Side-chain swaps in a nanobody against a bacterial CBS protein

The surface this nanobody covers is mostly loop: an extended stretch with exposed backbone, bordered by a helix bearing charged and polar side chains. It belongs to a bacterial protein annotated as CBS (cystathionine beta-synthase). All the structures and binding effects described here come from computation, not from measurement.

Target sequence: MSCCSEVMTPIEASSCCTPHDTVAHAAQAMRDSGCGCAPVVEDTEHLKLVGVVTERDVCCGGAADDRRASEVRVEKIMRPVSACCGASEPVEEARRKLHEQRATCLPVADKAGGCCGTVSVHGLEKW

Starting nanobody: DVQLVESGGGLVQPGGSLRLSCVASGFEFQFYAVGWVRQAPGKGLEWVSEINVSGTTNYADSVKGRFAISRDNAKNTLYLQMNRLKPEDTAVYYCARGELRRGRIAYAGQGTQVTVSS

Predicted structure:
């Protein structure tokens, strides 16, 4: 039985953002990771998960208003974390949470609230 | 089995305070946003408050500044401190999991009655 930490896309500096980063940075993180979302962390030292930005957020929160992604901060468009996957939780729980949340991507966190990575619908299709 | 069990309701005079509790079981409480919704007599459900996975709190305008939501993940317990209660706050209060601000309740408890009356 695989757990989320074994199947997730691990967090890297290029795959997450902070509330003070630009939306352009968040879009680049999603493009580079191949996931449909970027975790928002309080800082890159402790990686405390404080939000998430999805492709829809970038589209509806910035581009739809004809705003430059480099001029909008992540905190203006980010979503609160309604649910996340625990690093040690079974992959089956991640699938259930994605369905329940109507999400294509969820952050993965440890018990201290630190972001470990993301799981996505496409990523889980291989397992 | 997902269970949410509310307690702490009662009869209180206007201006008084109550603290509601909700004990959760059957799921990994710490990884879900949870909150409170209420239903006044003859009315639909009204979202009251939510606390997300990171601990960020949000409140309906009608209760902001008077109510305080908190959680204790070690005890699988959600709290709502209600201060300066008004007759308009009279309702059954439900502890709930879901996207509550969007009206999507995945699970809710049995509710606890709060009555604010002279």
């Amino acid at each position: 039985m695989s757990c989320c930490s074994e199947v997730m896309t691990p967090i890297e500096a290029s795959s997450c953002c902070t509330p003070h980063d630009t939306v352009a940075h968040a879009a680049q993180a999603m493009r580079d990771s191949g996931c449909g979302c970027a975790p928002v962390v309080e800082d890159t030292e402790h990686l405390k998960l404080v939000g998430v930005v999805t492709e829809r957020d970038v589209c509806c929160g910035g581009a739809a208003d004809d705003r430059r992604a480099s001029e909008v901060r992540v905190e203006k468009i980010m979503r609160p974390v309604s649910a996340c996957c625990g690093a040690s939780e079974p992959v089956e729980e991640a699938r259930r949470k994605l369905h329940e949340q109507r999400a294509t991507c969820l952050p993965v966190a440890d018990k201290a609230g630190g972001c470990c990575g993301t799981v996505s619908v496409h990523g889980l299709e291989k397992w | 089995d997902v269970q949410l069990v509310e307690s702490g309701g009662g009869l209180v005079q206007p201006g008084g305070s109550l603290r509601l509790s909700c004990v959760a079981s059957g799921f990994e409480f710490q990884f879900y946003a949870v909150g409170w919704v209420r239903q006044a007599p003859g009315k639909g459900l009204e979202w009251v408050s939510e606390i997300n996975v990171s601990g960020t709190t949000n409140y309906a305008d009608s209760v902001k500044g008077r109510f305080a939501i908190s959680r204790d993940n070690a005890k699988n317990t959600l709290y709502l401190q209600m201060n300066r209660l008004k007759p308009e706050d009279t309702a059954v209060y439900y502890c709930a999991r879901g996207e509550l601000r969007r009206g999507r309740i995945a699970y809710a408890g049995q509710g606890t009655q709060v009555t604010v009356s002279s």

Numbering runs sequentially along each chain, without an antibody scheme. At the start, binder Phe31, Ala33 and Val53 form main-chain hydrogen bonds with target Cys84, Ser82 and Val81, respectively, while binder Arg97 makes a salt bridge to Glu100 on the target helix. Each variant adds one swap to the incumbent, the best design so far.

The first swap is F31V. Besides its backbone bond, binder Phe31 rests against target Cys84, Gly86 and Glu89. With F31V applied, binding is presumably reduced. The variant cannot be placed reliably on the target, but valine is probably too short to cover the patch under the ring. The starting design stays.

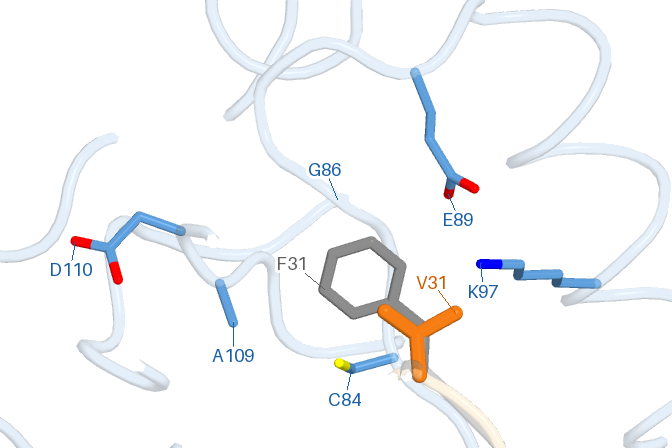
F31V laid onto the earlier pose, with the old side chain gray, the new one orange and target residues, including Cys84, Gly86 and Glu89, blue. Here and below, any dashes link polar atoms that lie close in one sampled model; the discussion ignores those that don't recur across predictions.

E28D shortens binder Glu28, which touches target Glu89 despite their shared charge. Against the incumbent, predicted affinity stays at about baseline. Aspartate remains near Glu89 without packing against it, and binder Asn52 loses touch with target Pro80. Those contacts seem to count for little here, and the swap is not kept.

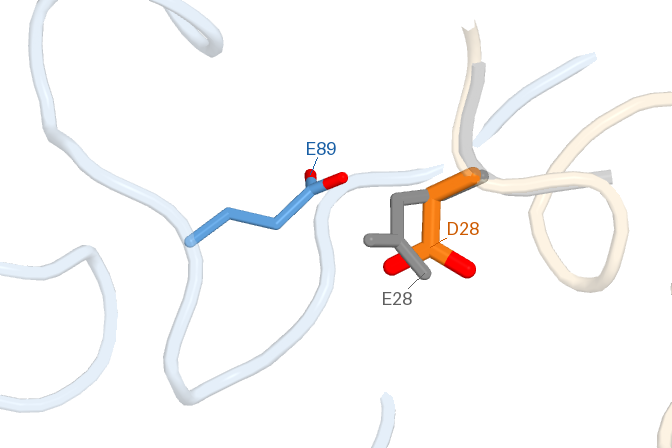
E28D beside target Glu89.

N52W puts a large ring in place of binder Asn52, which lies against target Pro80. This likely makes the nanobody a tighter binder. Tryptophan spreads over target Pro80, Val81 and Ser82, and that broader cover plausibly explains the gain. Elsewhere, binder Phe31 trades target Glu89 for Asp110, and binder Glu28 no longer sits close to Glu89. This variant becomes the incumbent.

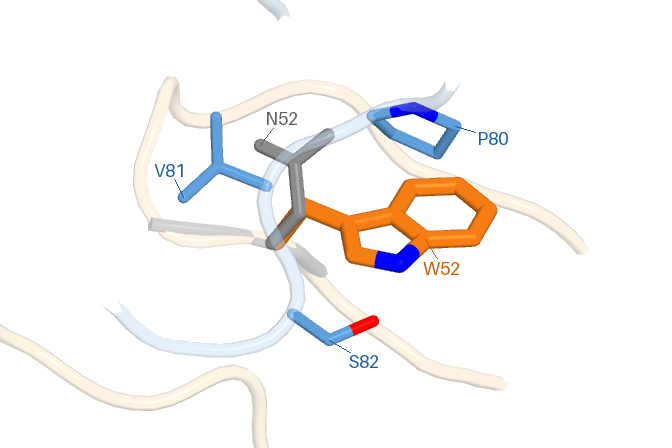
N52W with target Pro80, Val81 and Ser82.

W52Y exchanges that tryptophan, lying across target Pro80 to Ser82, for a smaller aromatic. Binding is presumably enhanced again. Tyrosine holds Pro80 and Val81 but gives up Ser82, and binder Phe31 returns to target Glu89. A single ring may offer enough flat surface while letting neighboring loops settle better. Tyr52 is carried forward.

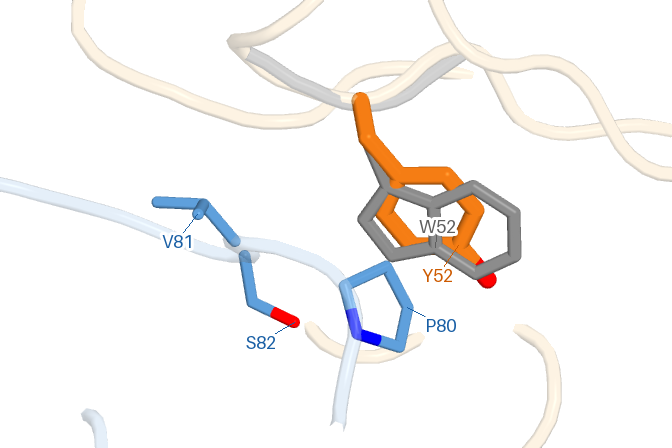
W52Y with target Pro80, Val81 and Ser82.

Y32R replaces binder Tyr32, which in the incumbent nestles against target Ala83 and Lys97 and hydrogen-bonds to Arg96. Predicted affinity falls far below that baseline. No dependable pose emerges, though losing the ring and bringing a positive charge toward Arg96 and Lys97 could both hurt. Tyrosine stays.

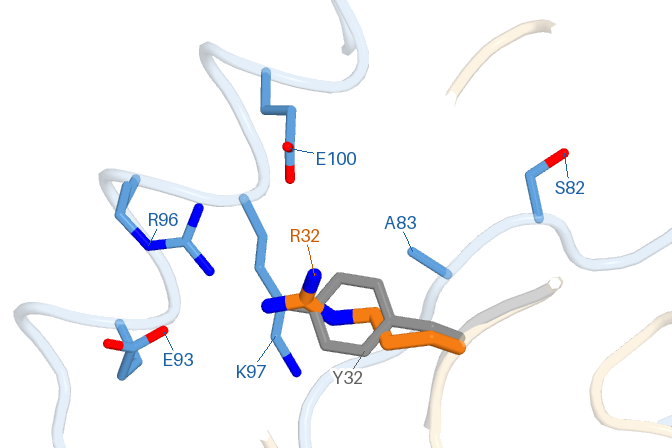
Y32R laid onto the earlier pose, with target residues including Ala83, Arg96, Lys97 and Glu100.

Y52I substitutes a branched aliphatic chain for the binder ring that covers target Pro80 and Val81. The result is likely a far looser binder, and it is set aside. Its placement is too uncertain to read contacts from, but the loss suggests that hydrophobicity alone cannot stand in for an aromatic face.

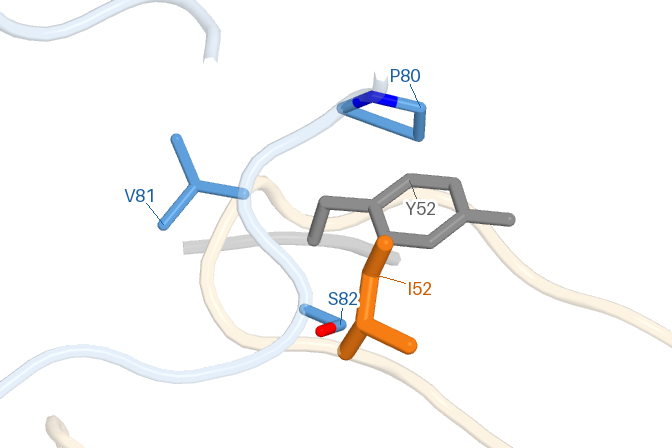
Y52I near target Pro80, Val81 and Ser82.

A106E lengthens binder Ala106, which only grazes target Glu100. With this swap, modelled binding is enhanced. The glutamate hydrogen-bonds to target Gln101, although it sits near the like charge of Glu100. Further hydrogen bonds appear from binder Tyr32 to target Glu100, binder Arg104 to target Gln101, and the binder's Ser54 backbone to target Lys48. Arg104 also leaves target Arg102. Better polar contact with the helix may outweigh the repulsion, and Glu106 joins Tyr52 in the incumbent.

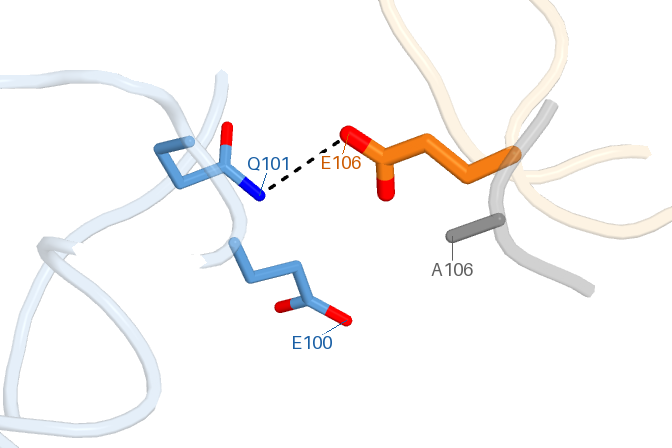
A106E with target Glu100 and Gln101.

Q30W enlarges binder Gln30, which just brushes target Lys111. Relative to the incumbent, it lowers predicted affinity. Tryptophan does lie against Lys111, but the bond from binder Ser54 to target Lys48 disappears. The bulky ring may shift the binder enough to cancel any local benefit, so glutamine remains.

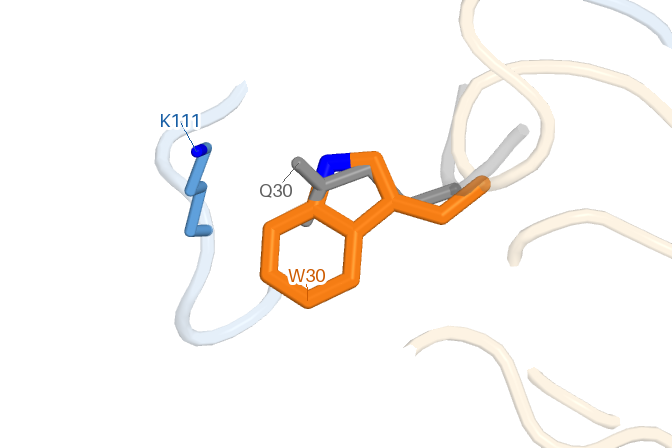
Q30W beside target Lys111.

E106N removes the charge of binder Glu106, which bonds to target Gln101 and neighbors Glu100. The nanobody is likely neither tighter nor looser. Asparagine packs against Glu100, the hydrogen bonds that arrived with A106E vanish, and binder Arg104 again approaches target Arg102. New packing and relief from the acid pairing may offset these losses, which suggests that the bond network is not essential. The incumbent keeps Glu106.

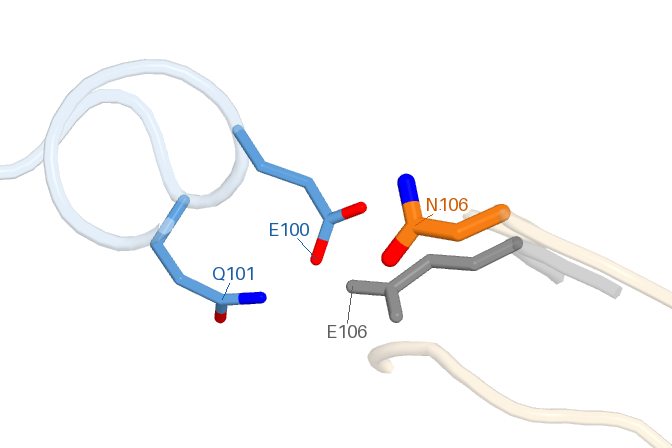
E106N with target Glu100 and Gln101.

S54T adds a methyl group to binder Ser54, which touches target Val50 and makes the backbone bond to Lys48. With S54T in place, binding is presumably reduced. Threonine contacts target Val50 and Val81, but the Lys48 bond goes, as do the bonds from binder Tyr32 and Arg104 to target Glu100 and Gln101. Even a little extra bulk seems to disturb the fit. Serine is retained.

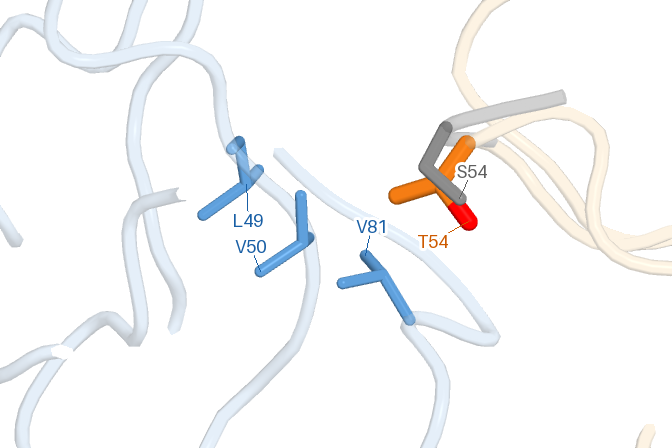
S54T with target Leu49, Val50 and Val81.

E99N shortens and neutralizes binder Glu99, which leans on target Ser82. Computed affinity drops below the incumbent's. Asparagine scarcely reaches Ser82, and binder Tyr32 and Arg104 again lose their bonds to target Glu100 and Gln101. Reach may be what matters, though this swap cannot separate length from charge. Glu99 stays.

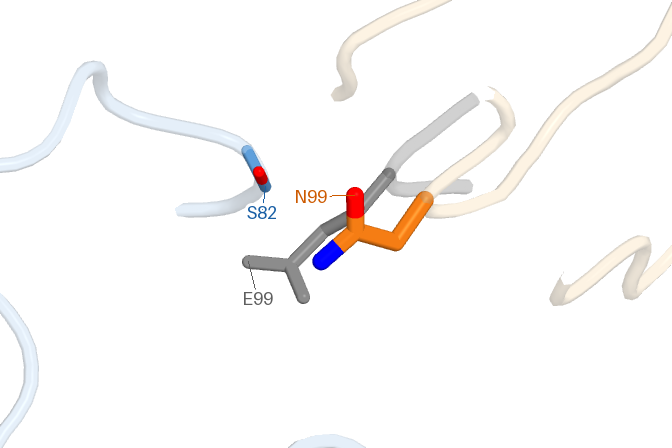
E99N beside target Ser82.

Y32Q replaces binder Tyr32, now packed against target Ala83 and Lys97 and bonded to both Arg96 and Glu100. This likely makes a looser binder. Glutamine only skims target Ser82, Ala83 and Lys97 and makes neither bond. A flexible polar chain apparently cannot fill the space between loop and helix as the ring does, and the variant is dropped.

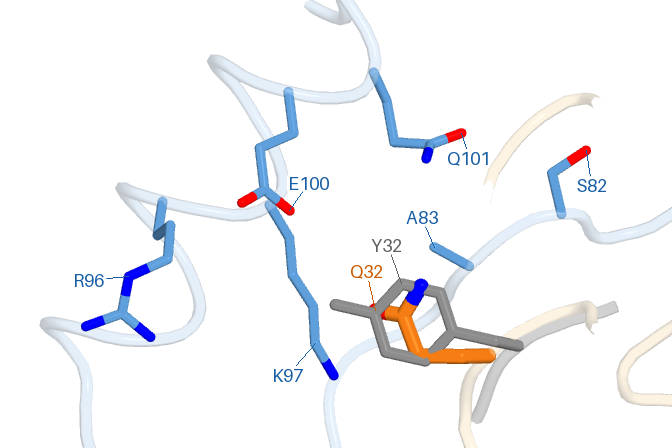
Y32Q among target residues including Ser82, Ala83, Arg96, Lys97 and Glu100.

Y52I comes up again, now alongside binder Glu106, taking the ring off target Pro80 and Val81. Binding is presumably much reduced. This time the contacts can be read: isoleucine touches Pro80 and Ser82 but misses Val81, while binder Tyr32 and Arg104 lose their bonds to target Arg96 and Gln101. The preference for a ring appears to hold in both backgrounds, and Tyr52 remains.

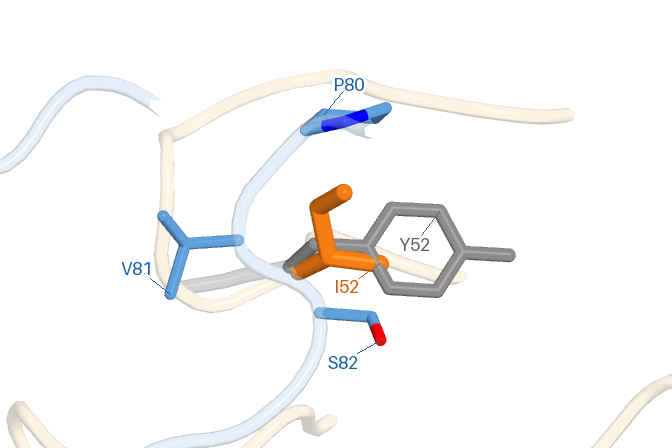
Y52I with the old binder laid onto the new pose, showing target Pro80, Val81 and Ser82.

Y32T keeps a hydroxyl at binder position 32 but removes the ring that spans target Ala83 and Lys97 and carries that group to Arg96 and Glu100. Against the incumbent, it lowers expected affinity. Threonine makes only glancing contact with target Ser82, Ala83 and Lys97. Its hydroxyl probably sits too close to the backbone to reach tyrosine's partners. The incumbent stands.

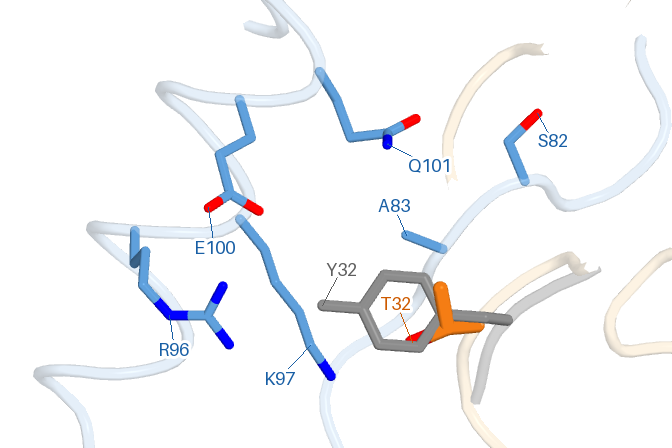
Y32T among target residues including Ser82, Ala83, Arg96, Lys97 and Glu100.

Y52V puts a small branched residue where binder Tyr52 meets target Pro80 and Val81. The nanobody likely becomes far looser. Valine still touches both, so the list of partners alone does not explain the loss. It presumably covers them less fully, and the binder's hydrogen bonds to target Lys48 and from Tyr32 to target Glu100 are among those that lapse. Tyrosine is kept.

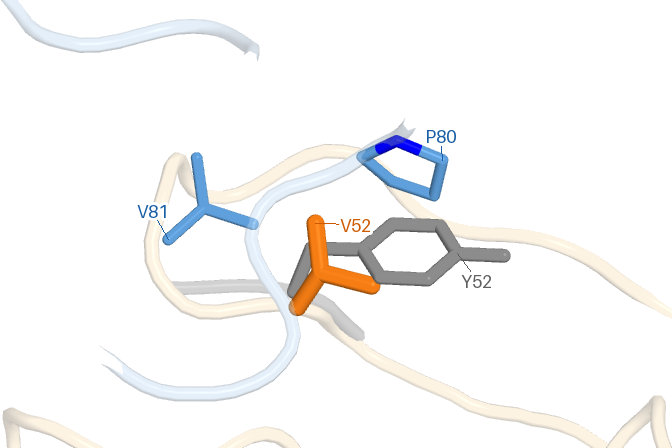
Y52V with target Pro80 and Val81.

S54F brings a ring to binder Ser54, the neighbor of target Lys48 and Val50. With it, predicted binding is greatly reduced. Phenylalanine abandons those partners for target Leu49, Val81 and Gly113, while binder Val53 gains contact with target Ser82 and Ala83. As with threonine, new packing seems a poor exchange for the close fit of serine, which stays.

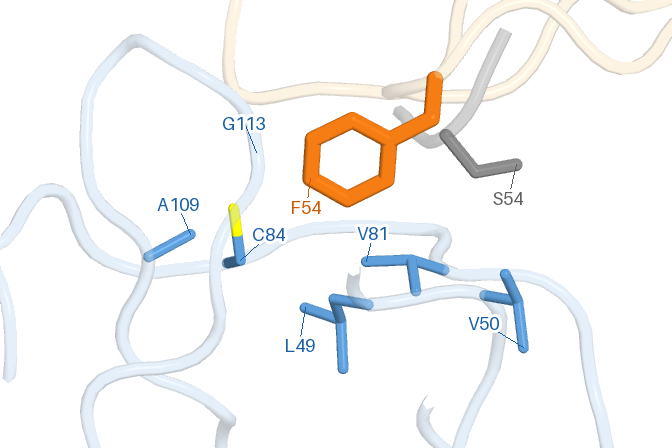
S54F among target residues including Leu49, Val50, Val81 and Gly113.

E28R reverses the charge of binder Glu28, which sits near the similarly acidic target Glu89. From the incumbent's baseline, computed affinity falls sharply. Arginine packs against Glu89 and no other contact changes. Opposite charges would ordinarily be expected to help, so the contacts leave this result unexplained. Glu28 is retained.

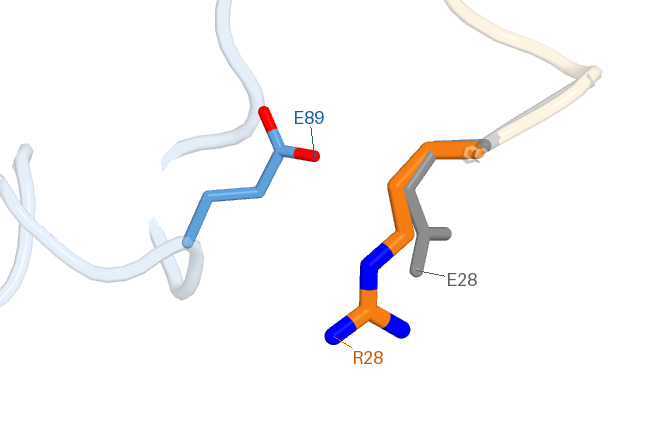
E28R beside target Glu89.

Y32E places an acid where binder Tyr32 contacts target Ala83, Arg96, Lys97 and Glu100. This likely gives a far looser binder, and no trustworthy pose results. Glutamate might have paired with the basic residues, but it would also face Glu100. Since either charge fares worse here than the neutral replacements, the likeliest reading is that losing the ring is costly and a charge adds to the cost. The swap is discarded.

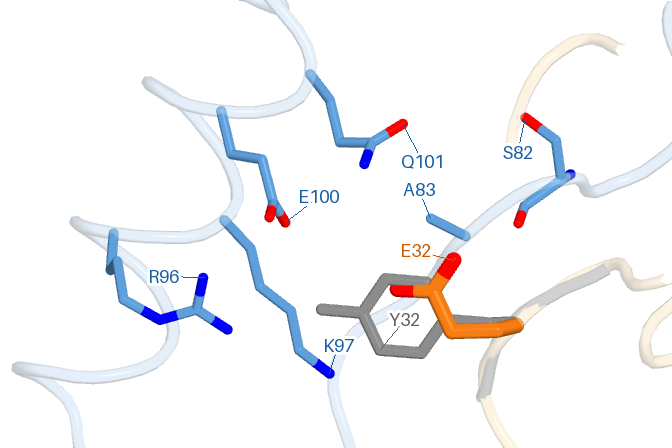
Y32E laid onto the earlier pose, with target residues including Ala83, Arg96, Lys97 and Glu100.

The best design overall is the starting nanobody with Tyr52, reached by way of tryptophan, and Glu106. It is predicted to bind far better than the start, with moderate confidence in the modelled interface.

Final nanobody: DVQLVESGGGLVQPGGSLRLSCVASGFEFQFYAVGWVRQAPGKGLEWVSEIYVSGTTNYADSVKGRFAISRDNAKNTLYLQMNRLKPEDTAVYYCARGELRRGRIEYAGQGTQVTVSS

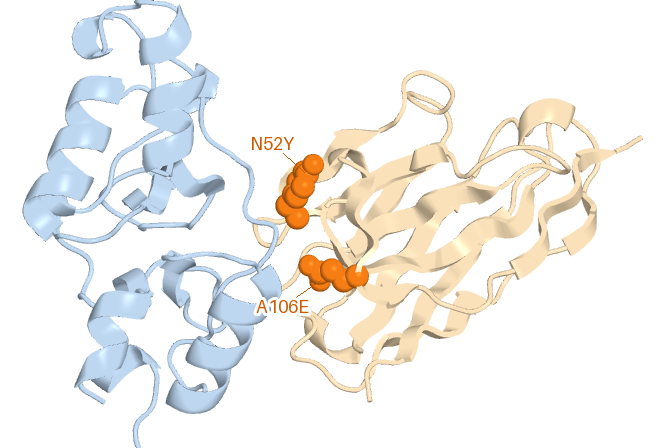
The final complex, with the target pale blue, the binder pale orange and the side chains changed by N52Y and A106E as orange spheres.

For this target, the predictions favor a binder that pairs its backbone at positions 31, 33 and 53 with the target loop from Val81 to Cys84 and surrounds that pairing with aromatic rings. They favor phenylalanine at binder position 31, over target Cys84 and Gly86, and tyrosine at 32, linking the target's loop and helix. At binder position 52 they favor a ring over target Pro80 and Val81, with tyrosine ahead of tryptophan.

Around that core, the preferred binder has a small serine at 54, a glutamate at 99 that reaches target Ser82, and either acid at 28. Facing the helix, glutamate and asparagine serve about equally at binder position 106, and binder Arg97 keeps its salt bridge to target Glu100, though no variant tests it. The binder swaps to avoid, on these predictions, are small branched residues in place of the rings, charged or flexible polar residues at 32, added bulk at 30 or 54, and arginine at 28, however inviting the nearby target acid looks.